Designing a nanobody against the RNA polymerase-binding protein Rnk

Our target was Rnk, an RNA polymerase-binding protein from Cytophagales. The site lay across several of its strands, the neighboring loops and a little of a helix.

The target sequence: MNTLIISRLDYQRLQQWIGRAKTDFNFSNNQTNEILRTVNEATLLDPADMPADVVTMNSRVRLTYPESNHTLEVQLVYPELANIEKKRISIFAPLAVAILGCRQGTLTKMNTPNGTVTIKIEEVIYQPEAAGHMAL

The starting binder, a nanobody of 119 residues: QVQLVESGGGLVQPGGSLRLSCAASGSGFVVFAMGWYRQAPGEQRESVASMSESGITKYADSVKGRFTISRDNAKNTVALQMNSLKPEDTAVYYCHALVLSDKGLDEYWGQGTQVTVSS

A model of the two together, with the target as the first chain:
């Protein structure tokens, strides 16, 4: 079932960053191919049409680790704004790849060095599109 | 690089108390949950207690009312106060952390500290 939704603006920005990652950074092909596959399988909508419960770039989301019900709030950002101590995660991080385009309430899986982790998207706390903050 | 270092284990008589401590050291990460697992010889590792960054706690039924977990988020430390210890609490106790880093979400384990409860 294909339920991933990405805004046309985020699509354009992701393509630009993927190109820069290949030329300017030592990123593995596996990471960039995963993002490309996600983007190519997603439904594209204009930012104004984005459902408010979809994780978009610059969204702030609450995640739940289902095995313990512990929660974590993170914000997805493009690489130049990444700051792990402020819980701003780059789109190239495995967690960001796992949740971008997913709807609130879904379970998704993320590969880690120690295996596969399942994560629930508990709440989209802030979505730029829903807030009218399109310039981000 | 996250490193977990436990301390505070030892030998104690039944009915006694011990306090375990664990610190997560390093930079470039956020610890959003910490806790304790234990493993007796020949047994599977089992969860004992955990605490989220926000203070939500979970306890195994076998330790409820006897063990208390506490956490200092600023120092990335967790402690387990173990009271009314029983011989069946004898195990190696492992610090456990759920960590966010630029590598994603992952679990980290300490090397373990022995707790022995015997006459």

Numbering ran sequentially along each chain and followed no antibody scheme. Every structure and every shift in binding came from computation, not measurement. A script chose the swaps, and each candidate was compared with its parent, the best design up to then.

The first candidate changed G to I at position 28 and V to I at 31, both in CDR1, and S to T at 101 in CDR3. The predicted binding call was a loss. In the parent, G28 grazed target I84 and E85, S101 grazed I84, and V31 had no lasting contact. The candidate could not be placed reliably on Rnk, so the cause stayed unclear.

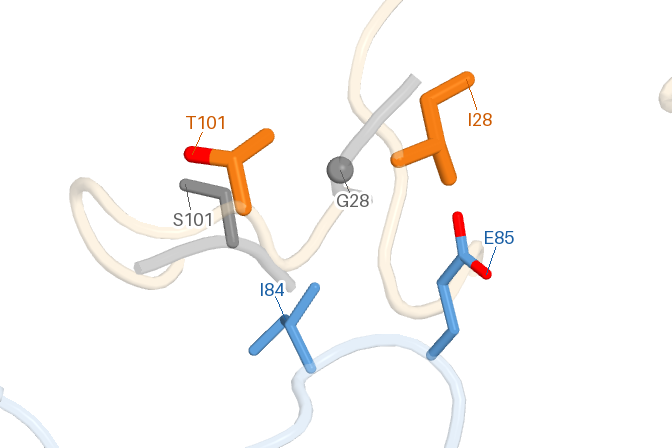
G to I at 28 and S to T at 101, laid onto the parent's pose near target I84 and E85, with old side chains gray, new ones orange and target residues blue. Only one of the repeated predictions is pictured each time, with dashes for its possible hydrogen bonds; a bond that most other predictions lack is treated as absent in the text.

Under F to G at position 32, in CDR1, predicted affinity went down sharply. The ring had rested against target L72, and without it no dependable pose emerged. Glycine probably both removed a hydrophobic contact and loosened the loop.

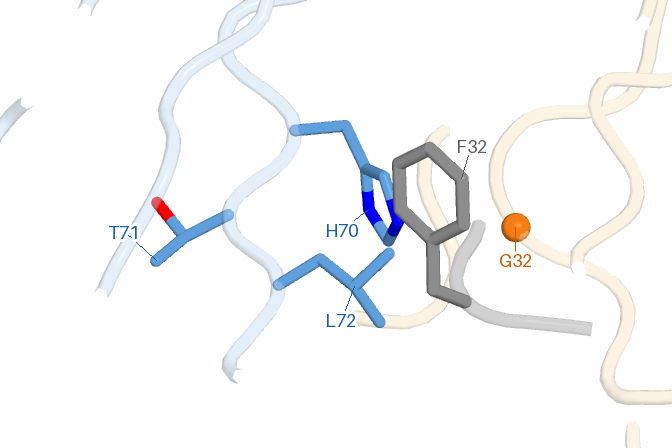
F to G at 32, with target H70, T71 and L72.

Following D to E at position 106, in CDR3, the modelled complex was about equally stable. Aspartate had lain against target N114 and hydrogen-bonded to it, whereas the longer glutamate leaned on T112. One contact seemed to make up for the other, and the parent stayed.

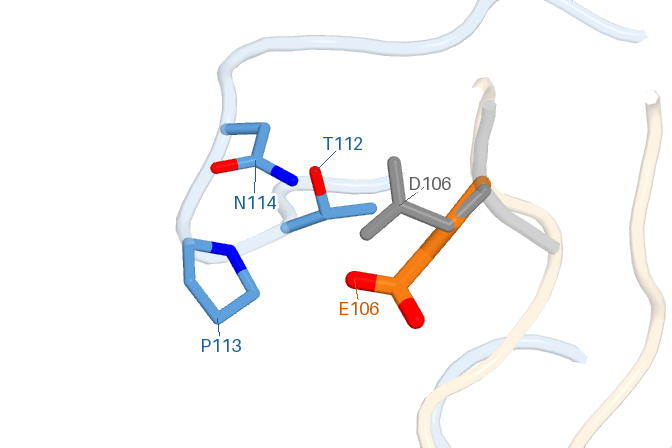
D to E at 106, with target T112, P113 and N114.

For S to K at position 101, D to W at 102 and D to Q at 106, all in CDR3, the computed call was a large loss. S101 had only brushed target I84, and D102 had brushed I84, A93 and P94, but D106 had its bond to N114. No convincing pose remained. The loop had become bulkier and more positive at once, so no single swap could be blamed.

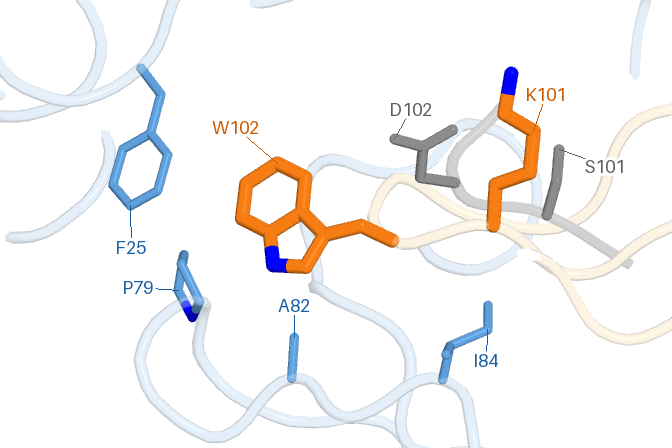
D to W at 102 and S to K at 101, with target F25, P79, A82 and I84.

With L to I at position 105, in CDR3, expected affinity rose greatly. Leucine had touched target L95, M110 and I119. Isoleucine kept the first two and traded I119 for Y65, L72 and V117, while target H70 exchanged binder S52 for L98 as a neighbor. Branching closer to the backbone apparently suited this hydrophobic patch in this version of the loop. The candidate became the parent.

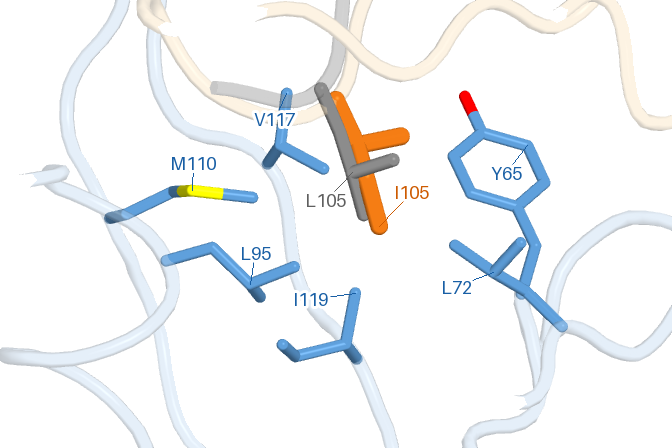
L to I at 105, with target Y65, L72, L95, M110, V117 and I119.

After V to I at position 30, in CDR1, the complex was predicted to be less stable. Valine had met target E85 and K87, and isoleucine met only E85. Losing K87 may have mattered, even though binder I105 picked up target I119.

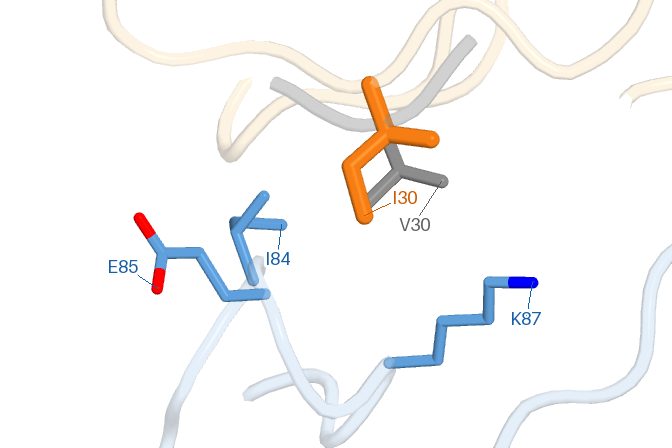
V to I at 30, with target I84, E85 and K87.

The predicted call for L to I at position 100, in CDR3, was a heavy loss. Leucine had nestled among target L72, I84, K87 and I89, and the candidate found no trustworthy placement. Since these side chains are isomers, shape was the likely issue. Notice that the very same swap had helped at 105.

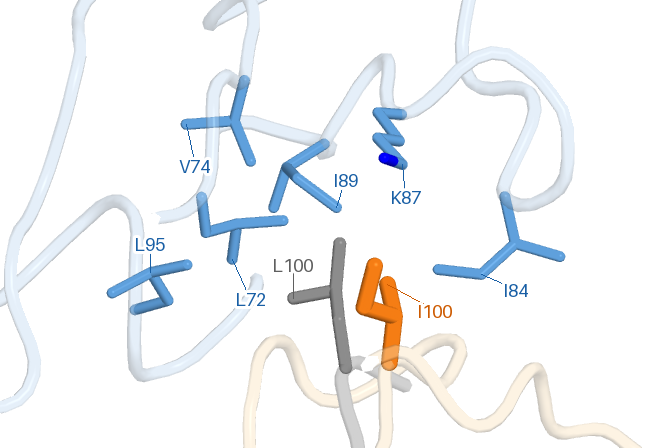
L to I at 100, with target L72, V74, I84, K87, I89 and L95.

Under V to F at position 30, S to D at 101 and I to L at 105, computed affinity fell steeply. The swaps put a large ring where valine had met target E85 and K87, set a charge near I84, and undid the earlier change at 105. Without a reliable pose, their shares could not be separated.

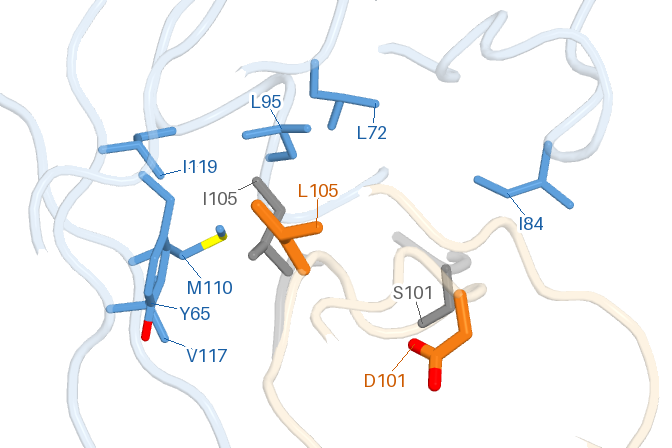
I to L at 105 and S to D at 101, laid onto the parent's pose, with target Y65, L72, I84, L95 and M110.

Following S to D at position 50, in CDR2, the modelled complex was about as stable as before. Aspartate, like serine, sat against target H70 and hydrogen-bonded to it, although binder K58 lost touch with that histidine. The swap was not carried forward.

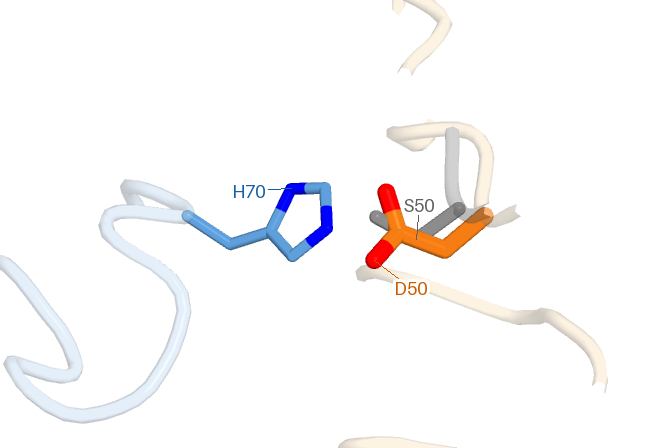
S to D at 50, with target H70.

For S to A at position 50, the binding prediction was a large loss. Alanine lacks the hydroxyl, so the hydrogen bond vanished and it hardly reached target H70. Binder K58 also left H70, and I105 left target M110. Taken with the aspartate result, this suggested that the position needed a hydrogen-bonding partner for the histidine.

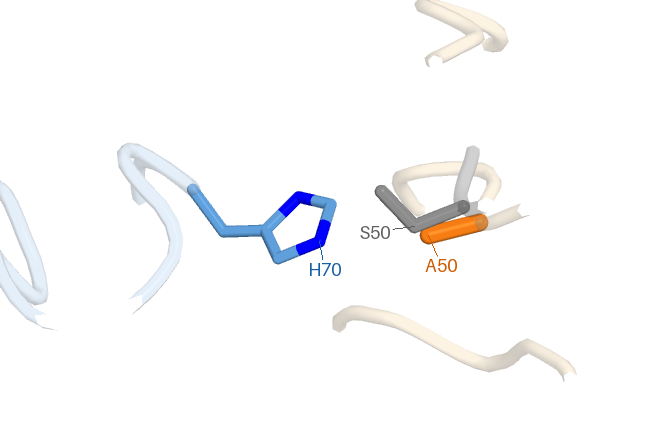
S to A at 50, with target H70.

With F to E at position 32, predicted affinity dropped a long way. A carboxylate replaced the ring that had covered target L72, and the pose became uncertain. As with glycine, the likely cost was the missing hydrophobic surface.

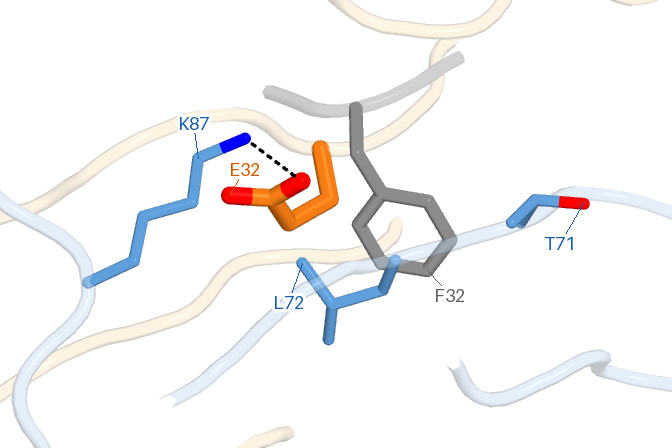
F to E at 32, with target T71, L72 and K87.

After A to R at position 33 in CDR1, with L to Q at 98 and S to R at 101 in CDR3, the computed complex was less stable. A33 had touched target H70, and L98 both Y65 and H70. Now the nanobody sat differently: R33 had no consistent partner, Q98 lay against target I84, and R101 skimmed L72 where serine had skimmed I84. Perhaps the old pose could not accommodate these polar side chains.

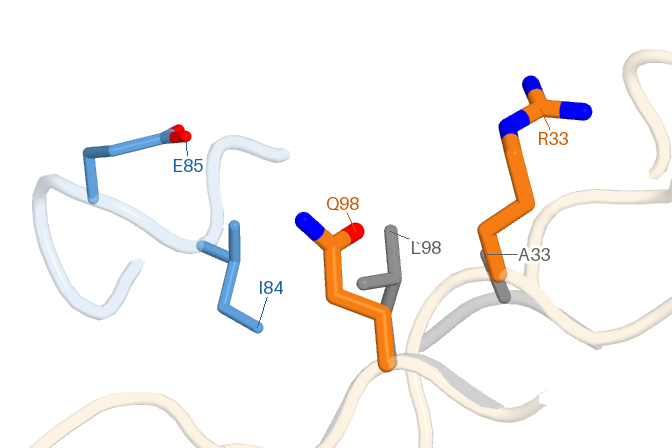
L to Q at 98 and A to R at 33, with the parent laid onto the new pose near target I84 and E85.

The modelled call for K to N at position 58 in CDR2, L to F at 98 and L to I at 100 was a severe loss. In the parent, K58 and L98 both met target H70, L98 also met Y65, and L100 sat by L72 and I84. No credible pose was found. The swap at 100 had done great harm alone, so this said little about the other two.

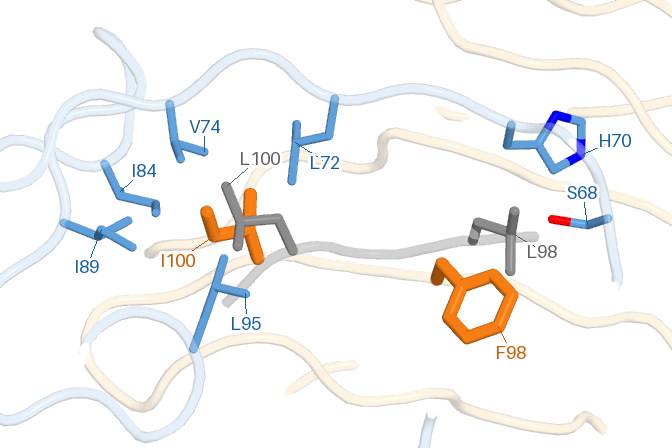
L to I at 100 and L to F at 98, with target H70, L72, I84 and their neighbors.

Under I to T at position 56, in CDR2, predicted affinity went up. Both side chains made only glancing contact with target H70, so the contacts did not explain the gain. T56 was carried forward.

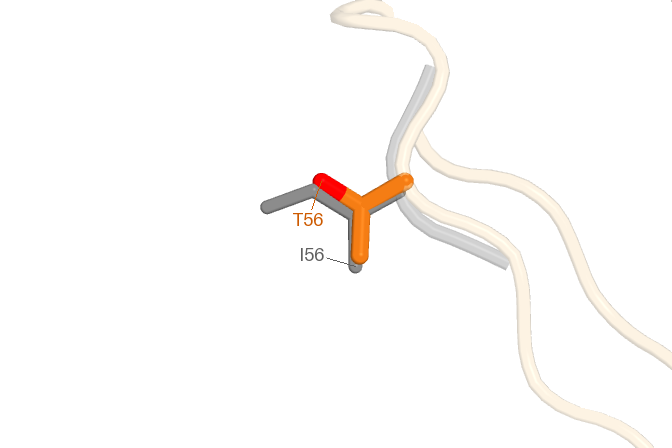
I to T at 56, with no target residue near enough to draw.

Following G to R at position 104, I to L at 105 and E to N at 107, all in CDR3, the complex was predicted to be more stable. Where glycine had grazed target L95 and M110, arginine lay against P113. Leucine kept target L95 and M110 and exchanged Y65 and L72 for V117 and I119. Glutamate had been close to the like charge of target E67, while neutral asparagine hydrogen-bonded to Y65 and made a backbone hydrogen bond with N114.

Elsewhere, binder F32 gained target L63 and Y65, V30 shifted from target E85 to K87, and K58 and L98 let go of target H70. Relief of charge repulsion plausibly helped, but no swap was isolated. All three passed into the new parent.

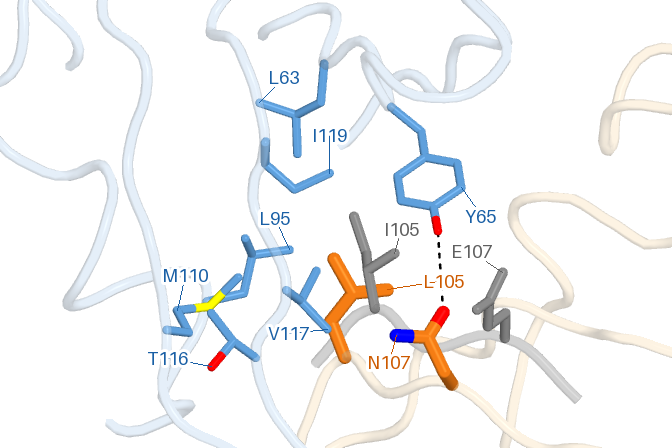
I to L at 105 and E to N at 107, with target L63, Y65, L95, M110, V117 and I119.

On this parent, the computed call for V to I at position 30 was essentially no change. Either side chain reached target L72 and K87, and binder F32 gained target H70. This time the K87 contact survived, which may be why the swap was tolerated. Valine stayed.

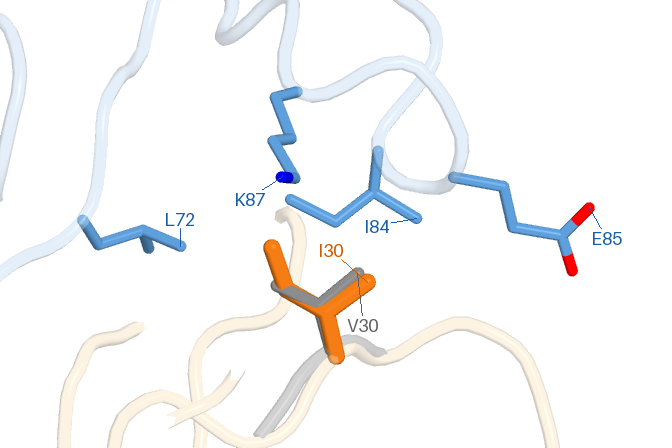
V to I at 30, with target L72, I84, E85 and K87.

The best design overall therefore carried T56, R104 and N107, with position 105 back at its original leucine. It was predicted to bind far better than the start, and its interface was modelled with confidence.

Its sequence: QVQLVESGGGLVQPGGSLRLSCAASGSGFVVFAMGWYRQAPGEQRESVASMSESGTTKYADSVKGRFTISRDNAKNTVALQMNSLKPEDTAVYYCHALVLSDKRLDNYWGQGTQVTVSS

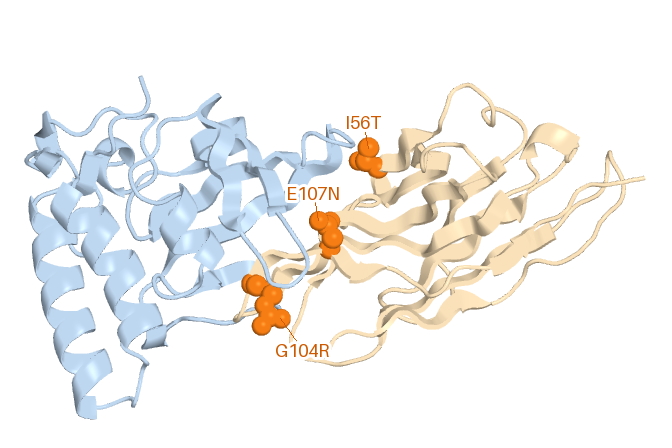
The whole final complex, with Rnk pale blue, the nanobody pale orange and side chains that differ from the start as orange spheres.

So what did Rnk want from a binder? The predictions favored a hydrophobic center: an aromatic F32 over target L63, Y65 and L72, L98 against Y65, L100 beside I84, and a branched aliphatic residue at 105 on L95 and M110. Isoleucine did much better there in the original loop, while leucine served alongside R104 and N107.

Around that center, they favored a hydrogen-bonding serine or aspartate at 50 for target H70, threonine over isoleucine at 56 and, as a package, arginine at 104 by target P113 with a neutral amide at 107 for Y65. The final model also joined binder E53 to target K87 by a salt bridge and Y37 to target E67 by a hydrogen bond, though neither position was varied. Either acid served at 106. The predictions argued against removing the ring at 32, losing the hydrogen bond at 50 or putting isoleucine at 100, and they offered no reward for going larger than valine at 30.